The target is 50S ribosomal protein L10 from bacteria: MALNLQDKQAIVAEVSEVAKGALSAVVADSRGVTVDKMTELRKAGREAGVYMRVVRNTLLRRVVEGTQFECLKDTFVGPTLIAYSMEHPGAAARLFKRVRESECKI

The starting binder is a nanobody (VHH): QVQLQESGGGLVQPGGSLRLSCAASGSSVSDLFMGWYRQAPGKQRELVAAIFRSGSLRYADSVKGRFTISRDNAKNTVYLQMNSLKPEDTAVYYCTAFDFDTDDEYWGQGTQVTVSS

The predicted pose of the binder on its target:
């Protein structure tokens, strides 16, 4: 449907634009993350300068295409959390290490 | 272990220039993310400029066109050329390195830059 296509294109444009300012990127499988842990991740991400968004894997290739993070395009099956470190290059990786301790799949 | 030593800070008048240096030891600067951060009194530390291992560059919007980061691999040193300085550029400037292979982060002790009449 045309509205669904436009929504997908808007998501891709937004996430790809954020990548221009990013210092590093991490992806993770969002299926292993509880609602409570996702809330904690979003709070910690705001404090650490990490942008994060759940993106369907079918969009992941388009999201990273033409960015410095094309290496991620084929990394996951299923709903994928993409996270960009906007302030410090190690912030996203450190944040996801804590989520692994909280049972998040990588 | 990577060690970073900054130099080149000081007092300068508005419109003036300074060149900061960050000499690294313990690893090659070409293997690291290298960056300059600054912290003004009462403000959060912010990224000013960075050079990635690839040589790609990033600048804060507030310094684009005025500041230039560069890397000299032979001297294992990163520079921040600061031109057209403004009073709002007054801060402690920190050199940082990040190793994406080990996730280790390194910081210098900082060098004061003061832009004042």

The site centred on the target's Leu23, at the start of a strand, and its Glu87-His88-Pro89 loop, which leads into a helix carrying Gly90, Ala93 and Arg94. The binder's Phe33, Leu47, Phe52 and Arg58 gathered around Leu23, while Phe33, Phe98 and Phe100 lay against Pro89. Framework residues Tyr37 and Trp107 met the target's His88, and binder Glu105 formed a salt bridge with target Arg94. Numbering is sequential along each chain, with no antibody scheme. All structures and binding effects here are computed, not measured, and may be mistaken.

The first mutant, Val29Ile/Phe52Gly, underperformed the starting design in silico and could not be placed reliably on the target. Val29 in CDR1 had no stable contact, whereas Phe52 in CDR2 had rested on the target's Leu23. Glycine removes that hydrophobic cover, which is the likelier cause, although the swaps were not separated.

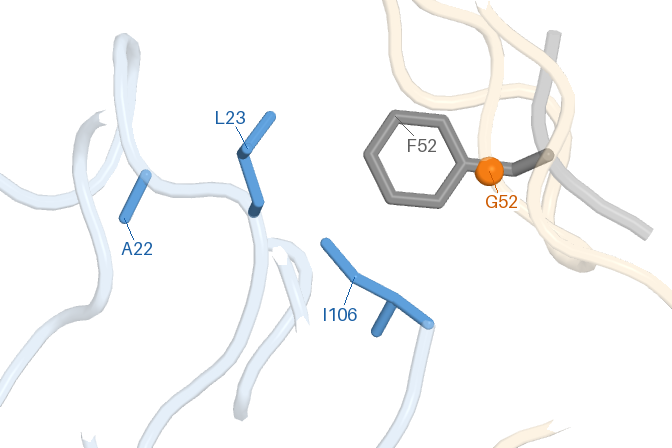
Phe52Gly beside target Ala22, Leu23 and Ile106, with the old side chain in gray, the new residue in orange and target residues in blue. Throughout, dashed lines are the polar contacts of just the one model drawn; the text goes by what most predictions agree on, which may be fewer bonds.

Phe33Tyr/Phe52Arg was predicted to be strongly deleterious, again with no dependable pose. Both original rings had touched the target's Leu23, and Phe33 in CDR1 also reached Pro89. A hydroxyl and a positive charge may be hard to accommodate against such nonpolar partners.

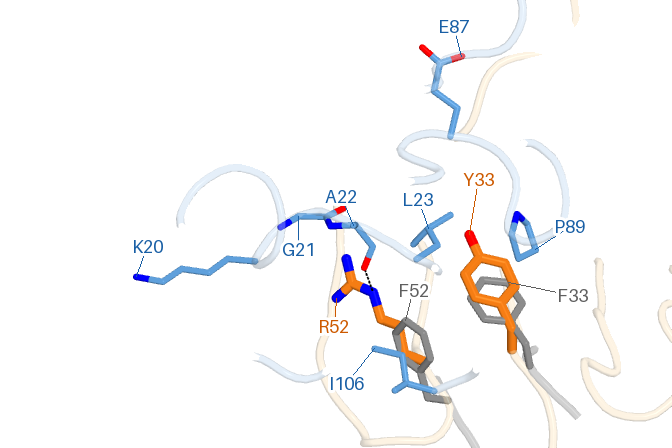
Phe33Tyr and Phe52Arg near target Leu23, Pro89 and Ile106.

Phe52Asp/Phe98Leu/Phe100Asp gave a much poorer predicted binder whose position was uncertain. It removed Phe52 from the target's Leu23, and the CDR3 rings Phe98 and Phe100 from Pro89 and their respective neighbours Gly90 and Ser24. Aspartate is costly to bury and leucine offers less surface, so any of the swaps could have contributed.

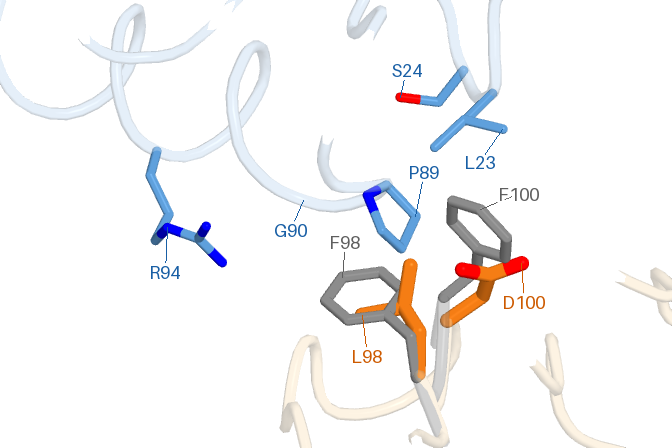
Phe98Leu and Phe100Asp laid onto the earlier design's pose, near target Ser24, Pro89 and Gly90.

With Glu105Phe alone, the predicted effect was negative and no clear binding mode emerged. This CDR3 glutamate had paired with the target's Arg94. Phenylalanine cannot form a salt bridge, which suggests the charge pair helped hold the binder in place.

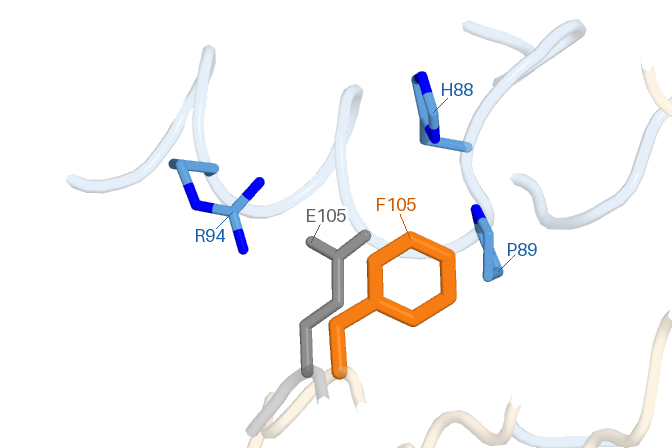
Glu105Phe near target His88, Pro89 and Arg94.

The modelled interface improved with Phe100Tyr/Asp101Glu/Asp103Arg, all in CDR3. Where Phe100 had touched the target's Ser24 and Pro89, Tyr100 kept Pro89, hydrogen-bonded to the Leu23 backbone and lay against Lys105 and Ile106. Binder position 101, previously without a steady partner, now brushed target Lys105. Binder Asp103 had only grazed target Lys97, but arginine rested on Ala93 and formed salt bridges with the target's Glu101 and Glu103. Binder Arg53 also gained a hydrogen bond to the target's Lys105 backbone. The set seems to have recruited the target's C-terminal stretch, though no single swap can be credited. This became the working design.

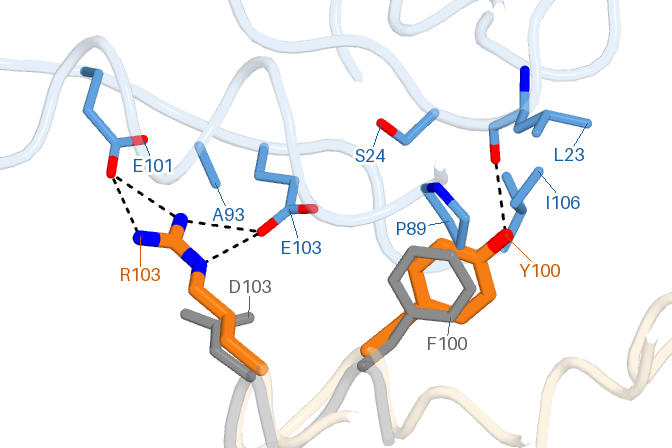
Phe100Tyr and Asp103Arg among target Leu23, Pro89, Ala93, Glu101, Glu103 and Ile106.

Leu32Tyr was predicted to be beneficial and was carried forward. Neither side chain at this CDR1 position made steady contact with the target. Binder Glu101 now settled against target Lys105, so an indirect effect on the loops is possible, but the contacts do not really explain the gain.

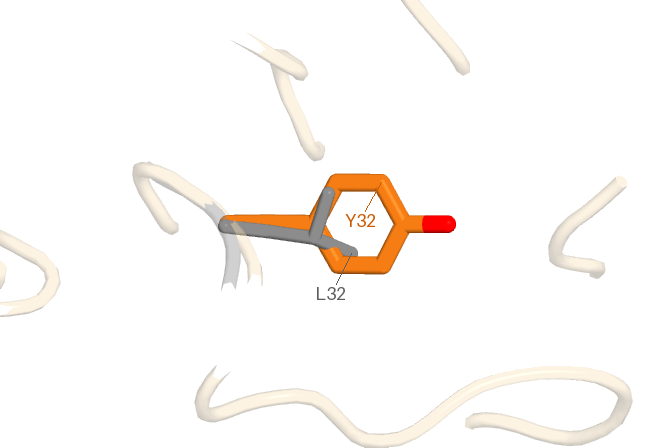
Leu32Tyr, with no target residue close enough to be drawn.

Phe98Leu, on its own this time, greatly underperformed the working design in silico and left the pose unresolved. The ring had covered the target's His88, Pro89 and Gly90. Leucine is also hydrophobic, so the result points to a need for a broad, flat face over this loop.

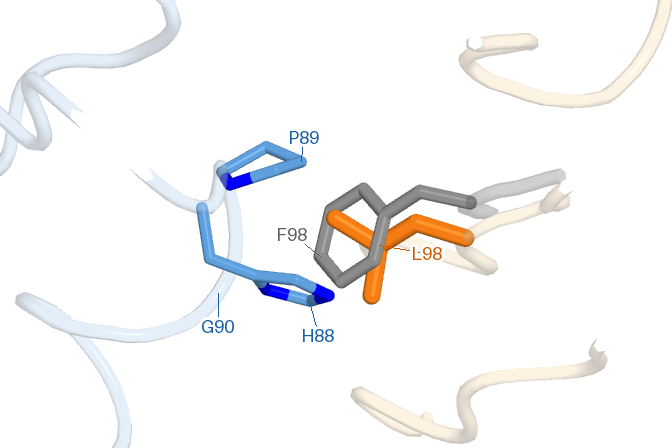
Phe98Leu beside target His88, Pro89 and Gly90.

For Phe33Trp/Arg53Thr/Arg103Tyr, the modelled interface deteriorated sharply. Trp33 kept the contacts with target Leu23 and Pro89, but Thr53 lost the hydrogen bond to the Lys105 backbone. Tyr103 lay on the target's Gly90 and Ala93, without arginine's salt bridges. Although binder Tyr37 gained contact with His88, Phe52 came away from Leu23 and Ile106. The bulkier tryptophan may have displaced it, but the lost polar contacts are also plausible causes.

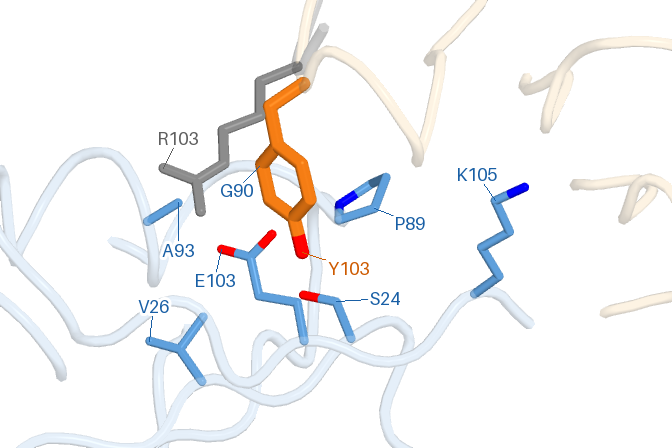
Arg103Tyr near target Gly90, Ala93, Glu103 and Lys105.

The predicted effect of Phe33Tyr/Tyr100Leu/Glu105Asp was strongly negative, and the complex could not be modelled with confidence. Tyr33 added a hydroxyl near the target's Leu23 and Pro89, and Leu100 could not supply tyrosine's hydrogen bond to the Leu23 backbone. Asp105 kept the charge but shortened a side chain that had reached target His88 and Arg94. Their separate costs are unknown.

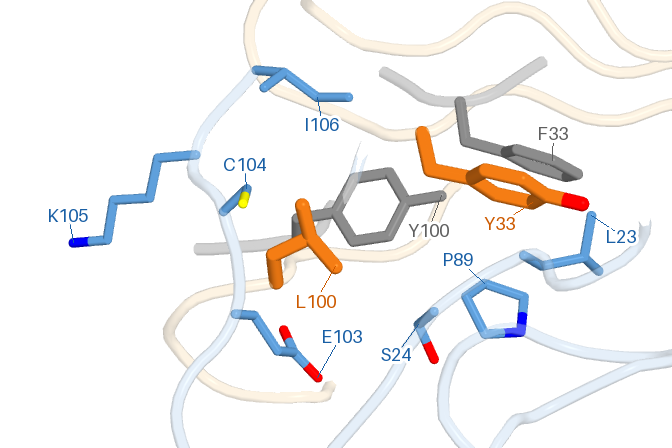
Tyr100Leu and Phe33Tyr near target Leu23, Pro89, Lys105 and Ile106.

Arg53Lys/Tyr100Gln made a far poorer predicted binder. Lys53 only skimmed the target's Ile106, losing arginine's bond to the Lys105 backbone. Gln100 hydrogen-bonded to target Glu103 and the backbones of Cys104 and Ile106, and binder Arg58 found target Gln68. However, tyrosine's contacts with Leu23 and Pro89 were gone, and the new hydrogen bonds apparently did not make up for the losses.

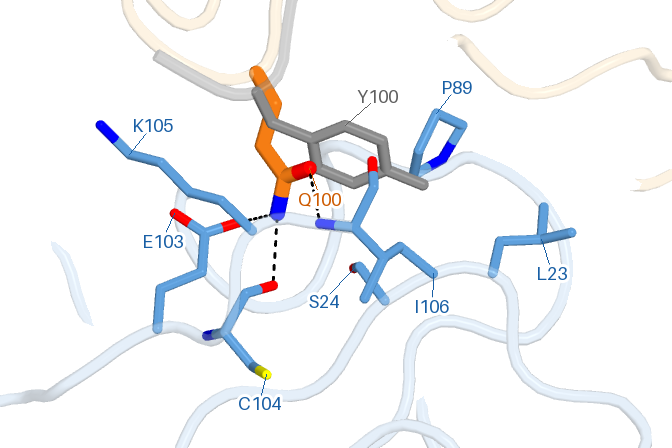
Tyr100Gln among target Leu23, Pro89, Glu103, Cys104, Lys105 and Ile106.

Phe33Met/Arg53Lys/Arg103Phe also underperformed badly in silico, with no trustworthy pose. Flexible methionine replaced the ring on the target's Leu23 and Pro89, lysine replaced the arginine bonded to the Lys105 backbone, and phenylalanine removed the charge facing target Glu101 and Glu103. The blame cannot be divided among them.

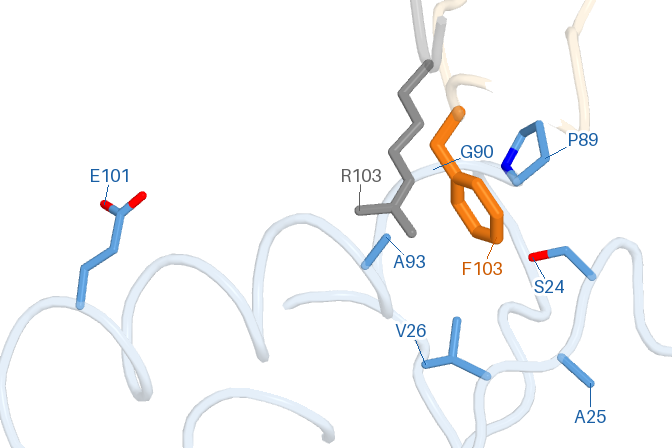
Arg103Phe near target Pro89, Gly90, Ala93 and Glu101.

Arg53Ile/Arg58Lys, both in CDR2, outperformed the working design in silico and replaced it. Position 53 gave up its bond to the target's Lys105 backbone, and isoleucine instead nestled against Ile106, with a hydrogen bond between their main chains. Binder Ser54 also began hydrogen-bonding to the Ile106 backbone. Arg58 had been bonded to the target's Lys20 backbone, whereas Lys58 bonded to that of Gly21 and leaned on Leu23. Binder Tyr37 gained contact with His88, while Phe98 lost it, Tyr100 left Pro89 and Arg103 lost its bridge to target Glu101. A closer CDR2 fit probably outweighed these losses, though neither swap was tested alone.

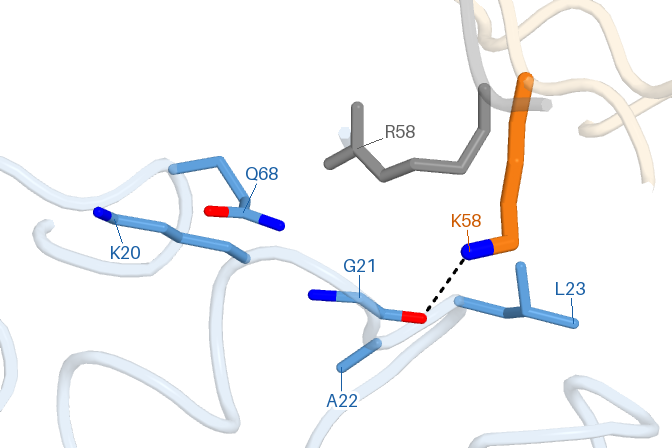
Arg58Lys beside target Lys20, Gly21, Ala22 and Leu23.

Lys58Asn was predicted to be deleterious. The shorter asparagine made only glancing contact with the target's Lys20, Gly21 and Leu23, and binder Ser54 lost a hydrogen bond to Ile106. A salt bridge from binder Arg103 to target Glu103 did not compensate. Lysine's length probably lets it lie along Leu23 while reaching the Gly21 backbone.

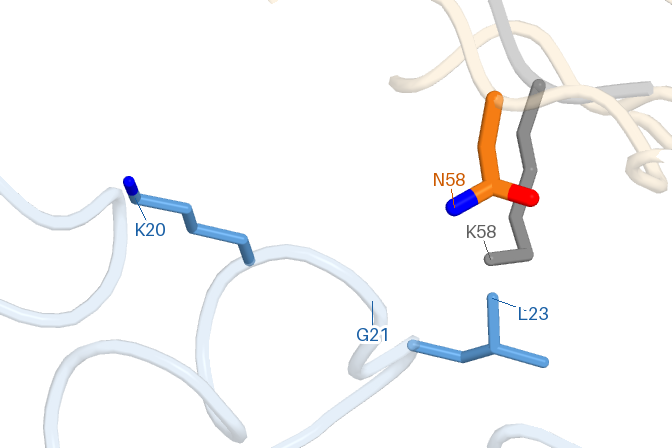
Lys58Asn near target Lys20, Gly21 and Leu23.

Repeated on the new working design, Phe98Leu again had a strongly negative predicted effect and no settled pose. The rearranged CDR2 evidently could not make up for losing the ring on the target's Pro89 and Gly90.

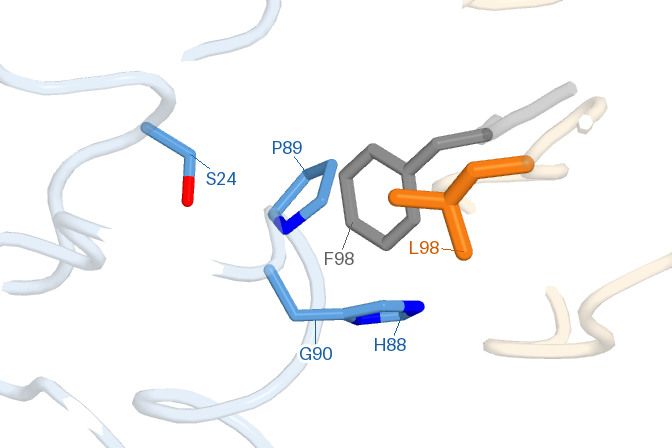
Phe98Leu near target Ser24, His88, Pro89 and Gly90.

Lys58Tyr/Glu105Gln was a much poorer predicted binder, and its placement was unreliable. Tyrosine put a rigid ring where lysine had reached the target's Gly21 and Leu23. Binder Glu105 had bonded to the target's Gly90 backbone and paired with Arg94, and glutamine keeps its shape without the charge. That fits a need for an acid here, though Tyr58 could also be responsible.

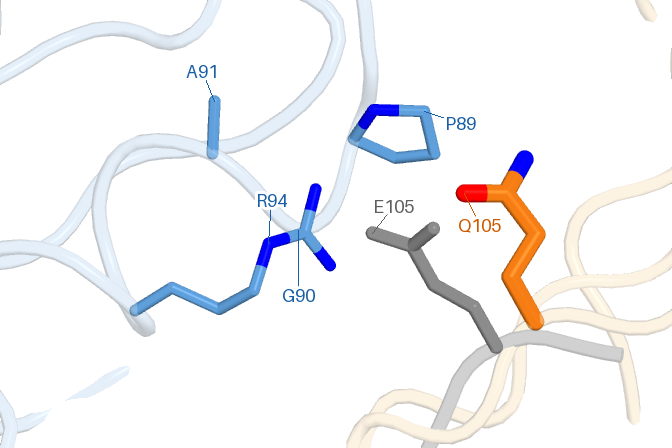
Glu105Gln beside target Pro89, Gly90, Ala91 and Arg94.

With Phe52Tyr, the modelled interface deteriorated markedly. The ring stayed on the target's Leu23 and Ile106, its new hydroxyl allowed a hydrogen bond to the Ala22 backbone, and binder Arg103 gained salt bridges to target Glu101 and Glu103. The visible loss was a hydrogen bond from binder Ser54 to Ile106. Fitting the hydroxyl may have nudged CDR2, but the contacts hardly account for so large a drop.

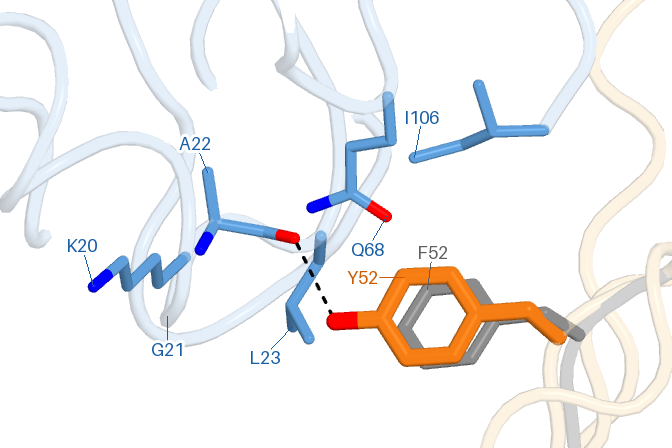
Phe52Tyr near target Ala22, Leu23 and Ile106.

Phe33Gln/Phe98Leu was predicted to be highly deleterious and yielded no credible pose. It removed both rings from the target's Pro89 and put a polar amide beside Leu23. Since Phe98Leu alone had a similar outcome, this says little about glutamine.

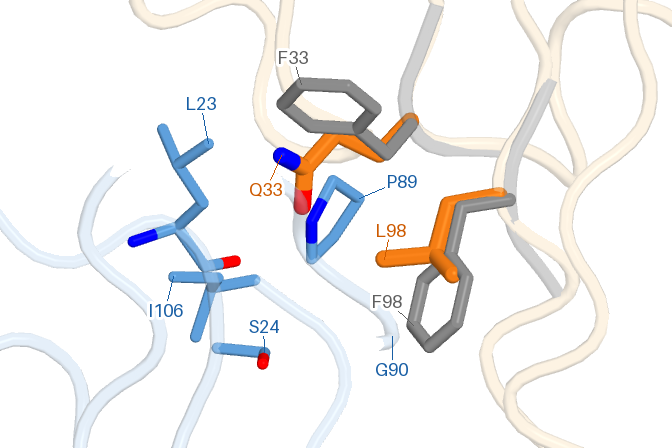
Phe33Gln and Phe98Leu laid onto the earlier design's pose, near target Leu23, Pro89 and Gly90.

Ser54Val underperformed in silico by a wide margin. This CDR2 serine had held the target's Ile106 backbone through both its main chain and its hydroxyl, whereas valine hardly reached that residue. Valine lacks the hydroxyl, and its branching may disturb the turn. Binder Arg103 again gained salt bridges to target Glu101 and Glu103 without rescuing the prediction.

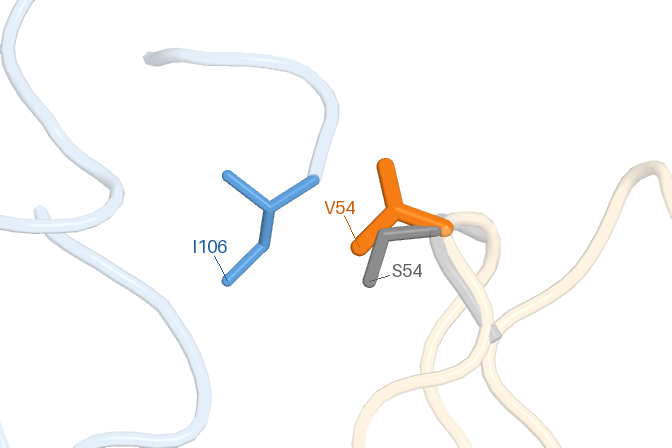
Ser54Val beside target Ile106.

For Phe52Leu/Phe98Ser/Tyr100Phe, the predicted effect was heavily negative, with the binding mode left in doubt. Leu52 offered less surface to the target's Leu23 and Ile106, Ser98 uncovered Pro89 and Gly90, and Phe100 lacked the hydroxyl for bonding to the Leu23 backbone. Given the earlier results at position 98, losing that ring may have been enough.

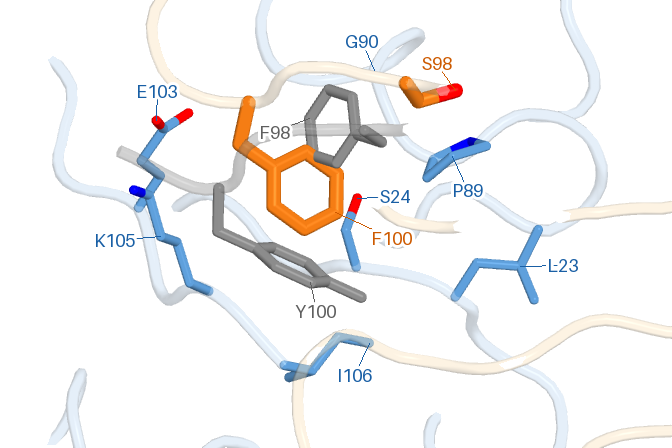
Tyr100Phe and Phe98Ser near target Leu23, Ser24, Pro89 and Gly90.

The best design overall carried Leu32Tyr/Arg53Ile/Arg58Lys/Phe100Tyr/Asp101Glu/Asp103Arg. It was a far better predicted binder than the start, with a confidently modelled interface.

Its sequence: QVQLQESGGGLVQPGGSLRLSCAASGSSVSDYFMGWYRQAPGKQRELVAAIFISGSLKYADSVKGRFTISRDNAKNTVYLQMNSLKPEDTAVYYCTAFDYETRDEYWGQGTQVTVSS

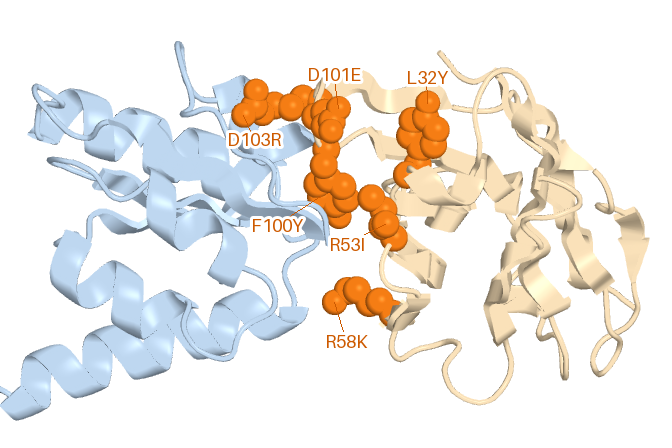
The final complex, with the target in pale blue, the binder in pale orange and side chains that differ from the start as orange spheres.

For this target, the predictions favor a hydrophobic centre over its Leu23 and Pro89, built from the binder's Phe33, Leu47, Phe52 and Phe98. The evidence is clearest for Phe98, where leucine fell short, and Phe52, where even an added hydroxyl was costly. Phe33 was only changed alongside other swaps. Around that centre, they favor binder side chains that reach exposed target backbone: tyrosine at 100 for Leu23, a long lysine at 58 for Gly21 and a small serine at 54 for Ile106, with hydrophobic Ile53 alongside. Ile106 ends the sequence modelled here, so those contacts could differ in a longer protein.

Among the binder's charges, the predictions favor keeping Glu105 opposite target Arg94. Binder Glu101 ended up paired with target Lys105, though close to the like charge of target Glu103. Binder Arg103 ended up resting on target Ala93, and its salt bridges came and went without tracking the outcome. Tyr32 was favored for reasons that remain unclear. The changes to avoid are shrinking the central rings or making them polar, shortening Lys58, removing the acid at binder position 105, and disturbing the CDR2 hold on Ile106, even in exchange for a new hydrogen bond or salt bridge elsewhere.